# Antibody mutations against Mini-ribonuclease 3

The target is Mini-ribonuclease 3 from uncultured Romboutsia sp.: HKSAVKYVNAKAQATIIHNIENQLTEDELRIYKRGRNQKSHTSPKNADIIDYKHATGFEALIGYLYLDKNYERLDYIISEGIKIIENNM

The starting antibody Fv, numbered sequentially along each chain: VH: EVQLVESGGGLVQPGGSLRLSCAASGFNILFAIIHWVRQAPGKGLEWVASILSLLDFTSYADSVKGRFTISADTSKNTAYLQMNSLRAEDTAVYYCARRSLSEPNGPVDYWGQGTLVTVSS VL: DIQMTQSPSSLSASVGDRVTITCRASQSISDRLAWYQQKPGKAPKLLIYSASSLQSGVPSRFSGSRSGTDFTLTISSLQPEDFATYYCQQYLYIVATGLTFGQGTKVEIK

Computed backbone of the complex, before any changes:
């Protein structure tokens, strides 16, 4: 079920960004917030839309770093995210 | 115990399609990178495609772009390689391999045993 | 793109010999270099990661080293079970550079 699978990814991404938000640079935070605040897209439930908004912002940040070829920063964020998720398990 | 089991290989004619599966156990593919790596008879290892499901990141070798699609179903802990417009030079053993993200920049540490794809008239 | 140039393509050696295989990266990859052993009909097996760290269960006769962009796999005393093909592989970035393997070195035991 695609909606359930996407919700699991979005919840993980939202958890990551909540824990690293204070480590973002001003430019990174601006990109994240702009992506977070875009108009809603399809989600399974109203309670889930907050997670999807945070996940959308996180994806915008990741996309920005990738297109900017800032691979060291991208790797740092991915690695910290994995640590955060593994510690919550 | 970490295991990767490939399936779906076989004989197919040029221009045909196959879908390979990589069933993972002992870890959650959401937090790993899954690679497809192939090896033509008597040749070296050639990276084909990668997916990091956490970020919906996919990447492809130039030799397969536009023809192959990597995907994953995290609810089944399984990755897939959809191979279209197959050519004789795609004949190879296809391995599924894991790159652990538990340590930053970890190596490919586990491989499946491979599934043979033969593209022949 | 990161190129890995591996040499030699093949070598023959006797049991007990010291064997050295080299791999050169086209740019800095830090210590993000792995070595794999592959026997006929089998999947590759990780030997060395982070250029010089020995994977669990791998005999201590295997070692790896780095000098800049040059990497070396050494087998200090070749054993009959070491007949195989060896590959180096870079893993510098998590998603950005894909994987790049060296061309392989076939080690034949006389």
């Amino acid at each position: 079920h695609k909606s359930a699978v996407k919700y699991v990814n979005a919840k993980a991404q939202a958890t990551i960004i909540h824990n690293i938000e204070n480590q973002l640079t001003e430019d990174e935070l601006r990109i994240y917030k702009r992506g977070r605040n875009q108009k809603s897209h399809t989600s399974p439930k109203n309670a889930d839309i907050i997670d999807y908004k945070h996940a959308t912002g996180f994806e915008a940040l990741i996309g920005y770093l990738y297109l900017d070829k800032n691979y060291e920063r991208l790797d740092y964020i991915i690695s910290e995210g994995i640590k955060i998720i593994e510690n919550n398990m | 115990e970490v295991q990767l089991v490939e399936s779906g290989g076989g004989l197919v004619q040029p221009g045909g399609s196959l879908r390979l599966s990589c069933a993972a156990s002992g870890f959650n593919i959401l937090f790993a990178i899954i690679h497809w790596v192939r090896q033509a008879p008597g040749k070296g290892l050639e990276w084909v495609a990668s997916i990091l499901s956490l970020l919906d990141f996919t990447s492809y070798a130039d030799s397969v772009k536009g023809r192959f699609t990597i995907s994953a179903d995290t609810s089944k802990n399984t990755a897939y390689l959809q191979m279209n417009s197959l050519r004789a030079e795609d004949t190879a053993v296809y391995y599924c391999a894991r790159r652990s993200l538990s340590e930053p920049n970890g190596p490919v540490d586990y491989w499946g045993q491979g599934t043979l794809v033969t593209v022949s008239s | 793109d990161i190129q890995m140039t591996q040499s030699p393509s093949s070598l023959s050696a006797s049991v007990g010999d010291r064997v050295t295989i080299t791999c050169r990266a086209s740019q800095s990859i830090s210590d993000r270099l792995a070595w794999y052993q592959q026997k006929p009909g089998k999947a590759p097996k990780l030997l060395i990661y982070s250029a010089s760290s020995l994977q669990s269960g791998v005999p201590s006769r295997f070692s790896g080293s780095r000098s800049g962009t040059d990497f070396t796999l050494t087998i200090s005393s070749l054993q009959p079970e070491d007949f195989a093909t060896y590959y180096c592989q870079q893993y510098l970035y998590i998603v950005a550079t894909g994987l790049t393997f060296g061309q392989g070195t076939k080690v034949e035991i006389k």

Every structure and every effect on binding described here comes from computation, not experiment.

## The CDR-H2, H3 and L3 loops

The first variant combines heavy L101Y with light Y93M and ranks lower than the starting design, which stays the parent. In CDR-H3, the leucine lies against target I82, whereas the tyrosine finds no lasting contact. In CDR-L3, methionine keeps target Y71 but gives up D75. The pose also shifts, so either mutation could be responsible.

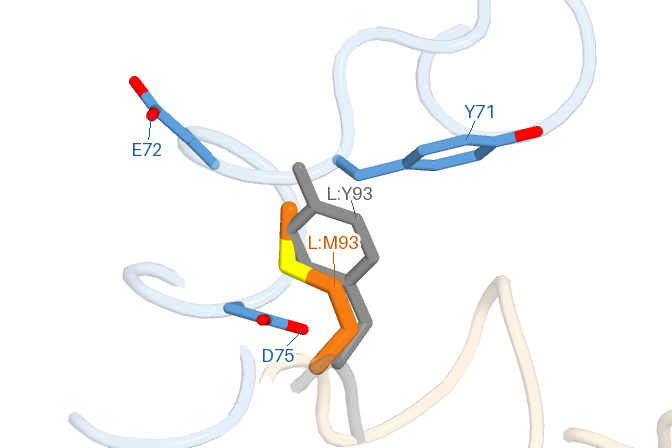
Light Y93M beside target Y71, E72 and D75, with the old side chain gray, the new one orange and the target blue. These views use one predicted model apiece and draw its polar contacts as dashes; the text follows the consensus of the predictions, so the two can differ.

Heavy L55R, in CDR-H2, reduces predicted binding and is dropped. Leucine sits against a hydrophobic cluster of target F58, I62 and I78. Arginine keeps only I62 and adds a hydrogen bond to the target E59 backbone, probably poor compensation for bringing a charge into a greasy patch.

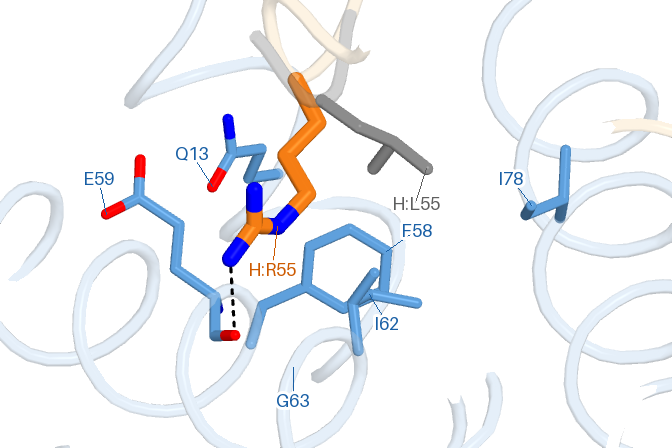
Heavy L55R among target F58, E59, I62 and I78.

With heavy P107F and light A96H, computed binding goes up, and this variant becomes the parent. Heavy 107 has no stable target contact either way, while histidine rests on target Y71 as alanine does. Elsewhere, light R32 gains a salt bridge to target D75, heavy L101 a backbone hydrogen bond to S79 and heavy F31 a contact with A12, though CDR-H2 loses some packing. The benefit may be indirect, and neither mutation can take sole credit.

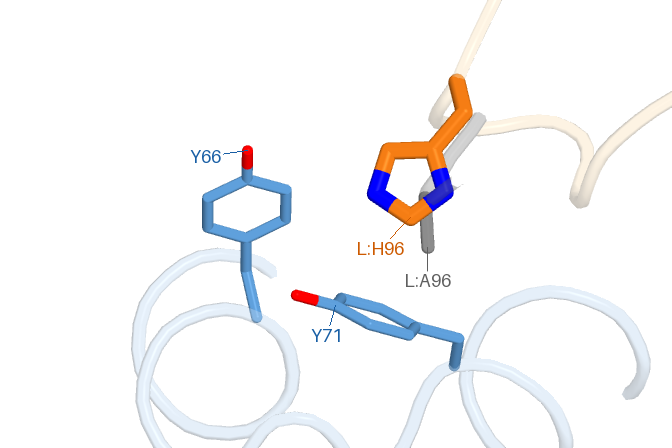
Light A96H next to target Y66 and Y71.

Heavy S53V plus light Y93K is expected to hurt, so neither is kept. The CDR-H2 serine makes a backbone hydrogen bond to target N9, which valine hardly reaches. In this parent, light Y93 spans target Y71, E72 and D75. Lysine retains only Y71 and forms no salt bridge with either acid.

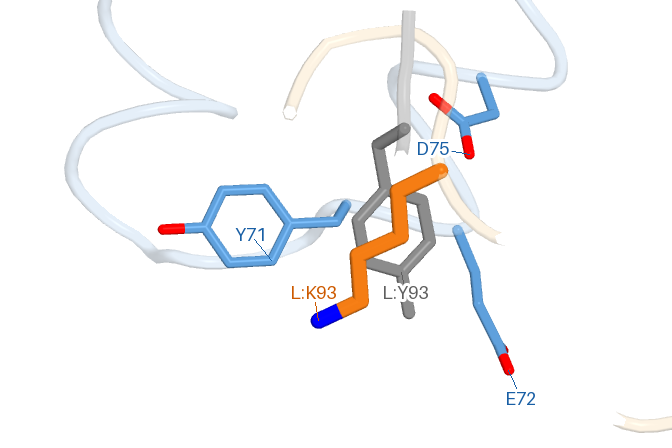
Light Y93K with target Y71, E72 and D75.

The next variant, heavy L54N with light Y93D, ranks far lower and is discarded. The parent's CDR-H2 leucine touches target I16 and I82 and hydrogen-bonds to Q13 through its backbone. The variant cannot be placed reliably, so its contacts are unknown. Plausibly, asparagine is too polar for the isoleucines, and aspartate is repelled by target E72 and D75.

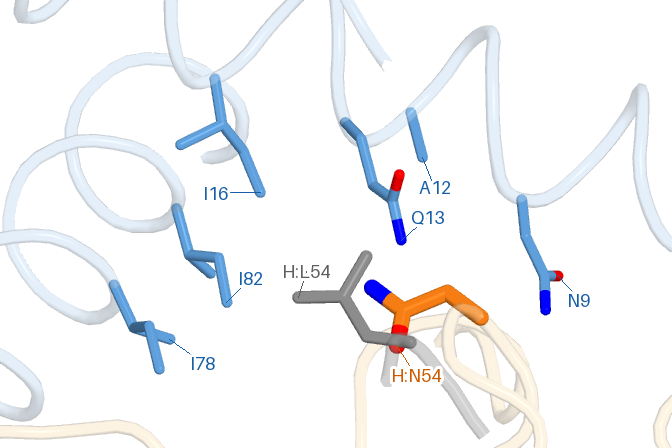
Heavy L54N, laid onto the parent's pose, near target A12, Q13, I16 and I82.

## CDR-H1 and the loops along target residues 71 to 86

Pairing heavy F31Y with light G98E improves predicted binding, and both carry forward. The CDR-H1 ring covers target A12, I82 and I85 with or without the hydroxyl. Light 98, in CDR-L3, makes no persistent contact as either residue, and heavy L101 loses its bond to target S79. These contacts do not account for the gain.

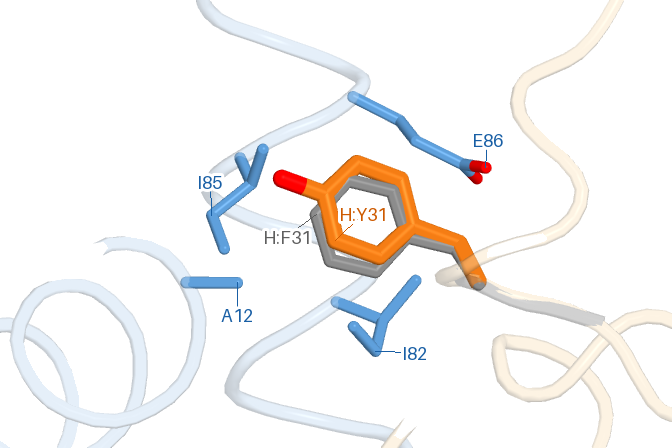
Heavy F31Y against target A12, I82 and I85.

Heavy S102G with light Y93W leaves predicted binding essentially unchanged, and the parent stays. The CDR-H3 serine nestles against target I82 and K83 and hydrogen-bonds to E86, while glycine only grazes them. Tryptophan preserves all of the tyrosine's partners, target Y71, E72 and D75, suggesting that a broad aromatic face suits this spot. A loss and a gain could also be cancelling.

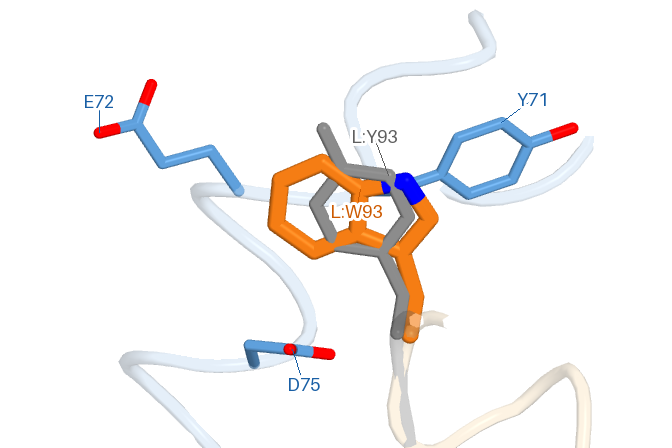
Light Y93W over target Y71, E72 and D75.

Computed binding goes down sharply with heavy S102I and light I94K, and both are set aside. Isoleucine at heavy 102 still meets target I82 and K83 but has no hydroxyl to offer E86. In CDR-L3, lysine keeps the backbone hydrogen bond to target D75 but trades packing on I78 for a hydrogen bond to S79. A polar spot turns greasy and a greasy spot turns charged, and both may contribute.

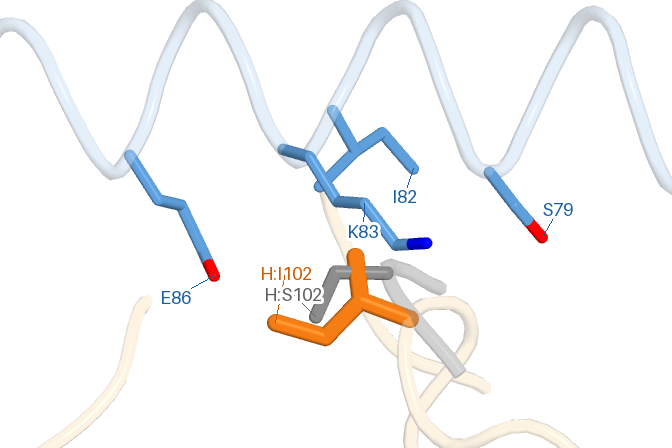
Heavy S102I near target S79, I82, K83 and E86.

Heavy L54G alone is expected to hurt badly and is not adopted. The parent's leucine leans on target I16, with its backbone bonded to Q13. As with the asparagine variant, no dependable pose emerges. The leucine probably anchors CDR-H2, and glycine both removes that hydrophobic bulk and could loosen the loop.

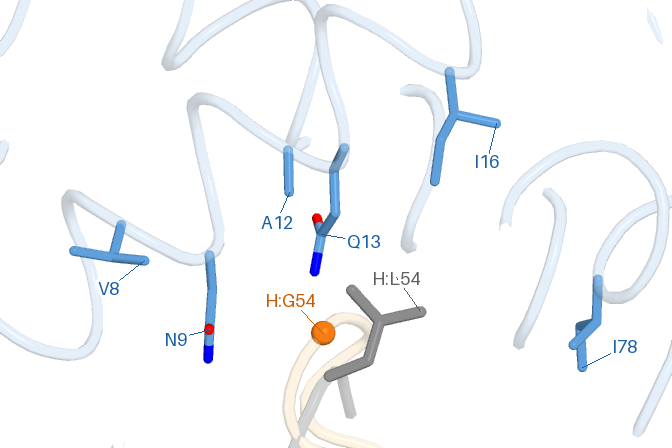
Heavy L54G near target N9, A12, Q13 and I16.

Heavy S102K together with light I94W ranks lower, leaving the parent in place. Lysine forms a salt bridge with target E86 but abandons the serine's packing on I82 and K83. Tryptophan keeps target D75 and I78 and adds L74. The new interactions look attractive, but the larger side chains may fit less comfortably.

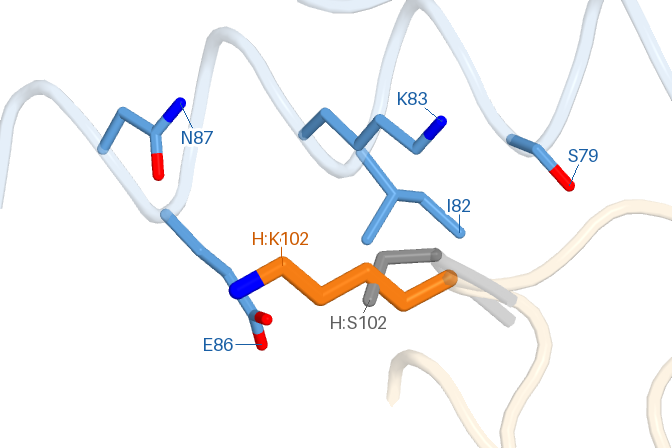
Heavy S102K with target I82, K83 and E86.

Predicted binding is reduced when the reversion heavy Y31F accompanies light I94G, so the parent is retained. Phenylalanine touches the same target A12, I82 and I85 as tyrosine. Glycine keeps the backbone bond to target D75 but loses the packing on D75 and I78. That is the more visible cause, although the reversion may also matter.

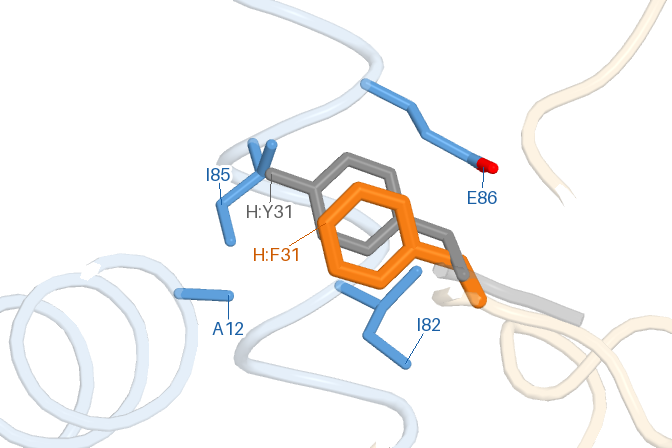
Heavy Y31F beside target A12, I82 and I85.

Light V95W and light H96T, neighbors in CDR-L3, send computed binding far down and are not kept. Valine fits among target Y66, Y71 and L74. Tryptophan holds L74 and hydrogen-bonds to D75 but leaves both tyrosines, and threonine loses the histidine's contact with Y71. Heavy S102 and P104 also lose packing, so the disturbance seems to spread to CDR-H3.

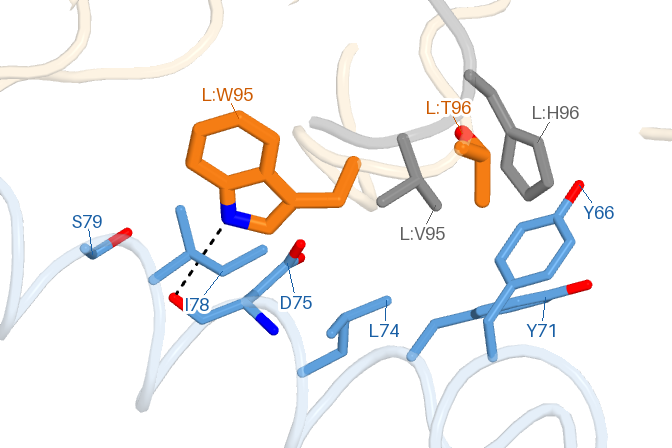
Light V95W and H96T with target Y66, Y71, L74 and D75.

## Around target N9 and D75

Heavy D56E, in CDR-H2, leaves predicted binding about the same and is not carried forward. Aspartate has no consistent partner in the parent, while the longer glutamate reaches target N9 with a hydrogen bond. Such a bond may do little more than replace one with water.

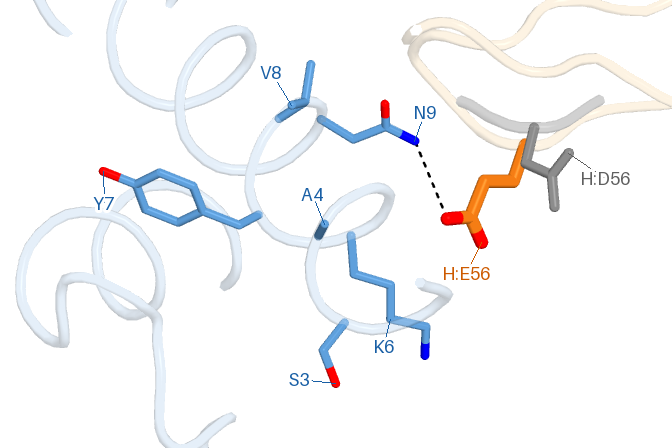
Heavy D56E near target K6, V8 and N9.

On its own, light Y93K ranks lower, and the tyrosine stays. Lysine again keeps target Y71 while losing E72 and D75. Nearby, light I94 loses target I78 and light V95 loses Y66, despite a few gains elsewhere. The ring appears to be worth more than a complementary charge, perhaps because it also steadies the loop.

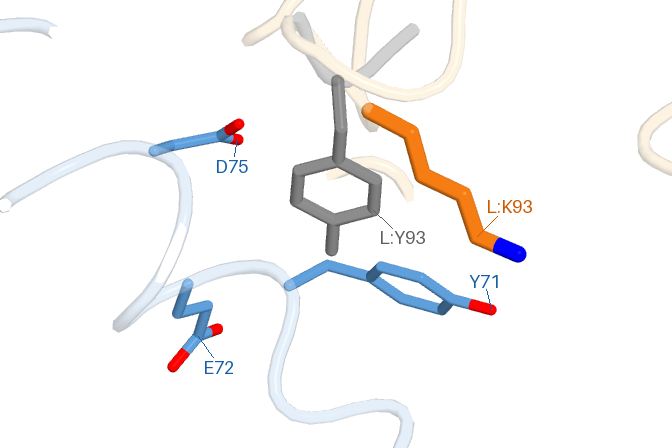
Light Y93K alongside target Y71, E72 and D75.

Heavy L30I, in CDR-H1, is expected to help and joins the parent. Leucine touches only target A12, whereas isoleucine also reaches N9. In addition, heavy Y31 picks up target I16 and heavy L54 picks up A12. Moving the side-chain branch nearer the backbone seems to seat both loops more snugly on this helix.

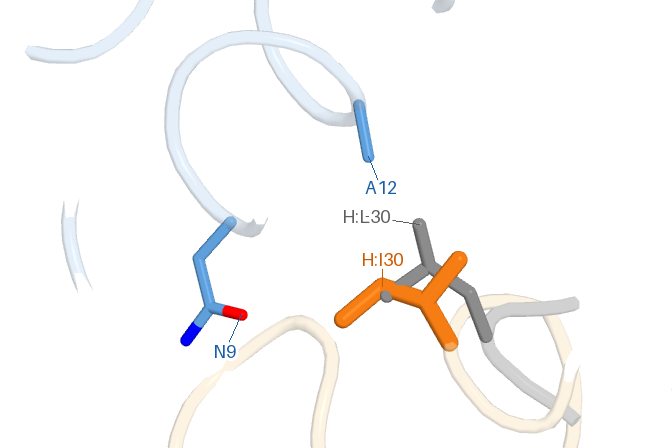
Heavy L30I against target N9 and A12.

Light I94K by itself reduces predicted binding, so the isoleucine remains. This time lysine retains the backbone bond to target D75 and the packing on D75 and I78, although heavy Y31 loses target I16. The local contacts explain little. One possibility is that the charge pays for partial burial without earning a salt bridge.

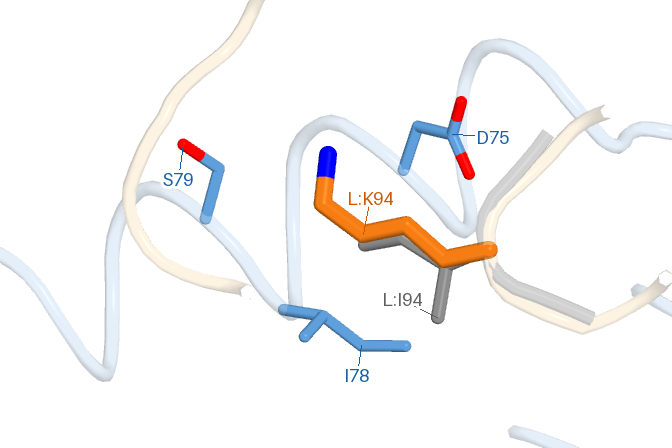
Light I94K with target D75, I78 and S79.

## The whole interface

The best design carries heavy L30I, F31Y and P107F with light A96H and G98E. It ranks far higher than the start, and its predicted interface is moderately confident.

Its sequence is: VH: EVQLVESGGGLVQPGGSLRLSCAASGFNIIYAIIHWVRQAPGKGLEWVASILSLLDFTSYADSVKGRFTISADTSKNTAYLQMNSLRAEDTAVYYCARRSLSEPNGFVDYWGQGTLVTVSS VL: DIQMTQSPSSLSASVGDRVTITCRASQSISDRLAWYQQKPGKAPKLLIYSASSLQSGVPSRFSGSRSGTDFTLTISSLQPEDFATYYCQQYLYIVHTELTFGQGTKVEIK

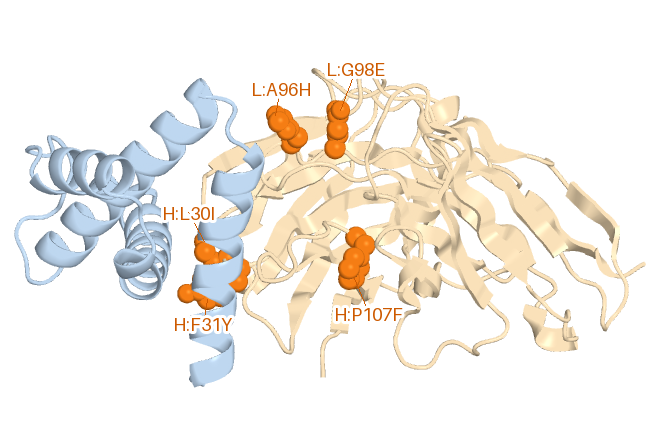
The final complex, with the target pale blue, the antibody pale orange and side chains that differ from the start as orange spheres.

On the heavy chain, the predictions favor hydrophobic cover for the target's helices. That means isoleucine at 30 against target N9 and A12, an aromatic at 31 over A12, I16 and I82, and leucines at 54, 55 and 101 on I16, I62 and I78/I82, respectively. Serine appears to suit 53 and 102, which hydrogen-bond to target N9 and E86, although those positions change only in paired mutations and a variant with glycine at 102 holds level.

On the light chain, they favor a large aromatic at 93 across target Y71, E72 and D75, and isoleucine at 94 on I78, with its backbone bonded to D75. Valine at 95 and histidine at 96 complete the cover around target Y71.

The predictions argue against stripping the side chain from heavy 54, putting arginine at heavy 55, or placing lysine at light 93 or 94 just because acidic target residues are close. In these models, an extra hydrogen bond or salt bridge is a poor trade for packing that already fits.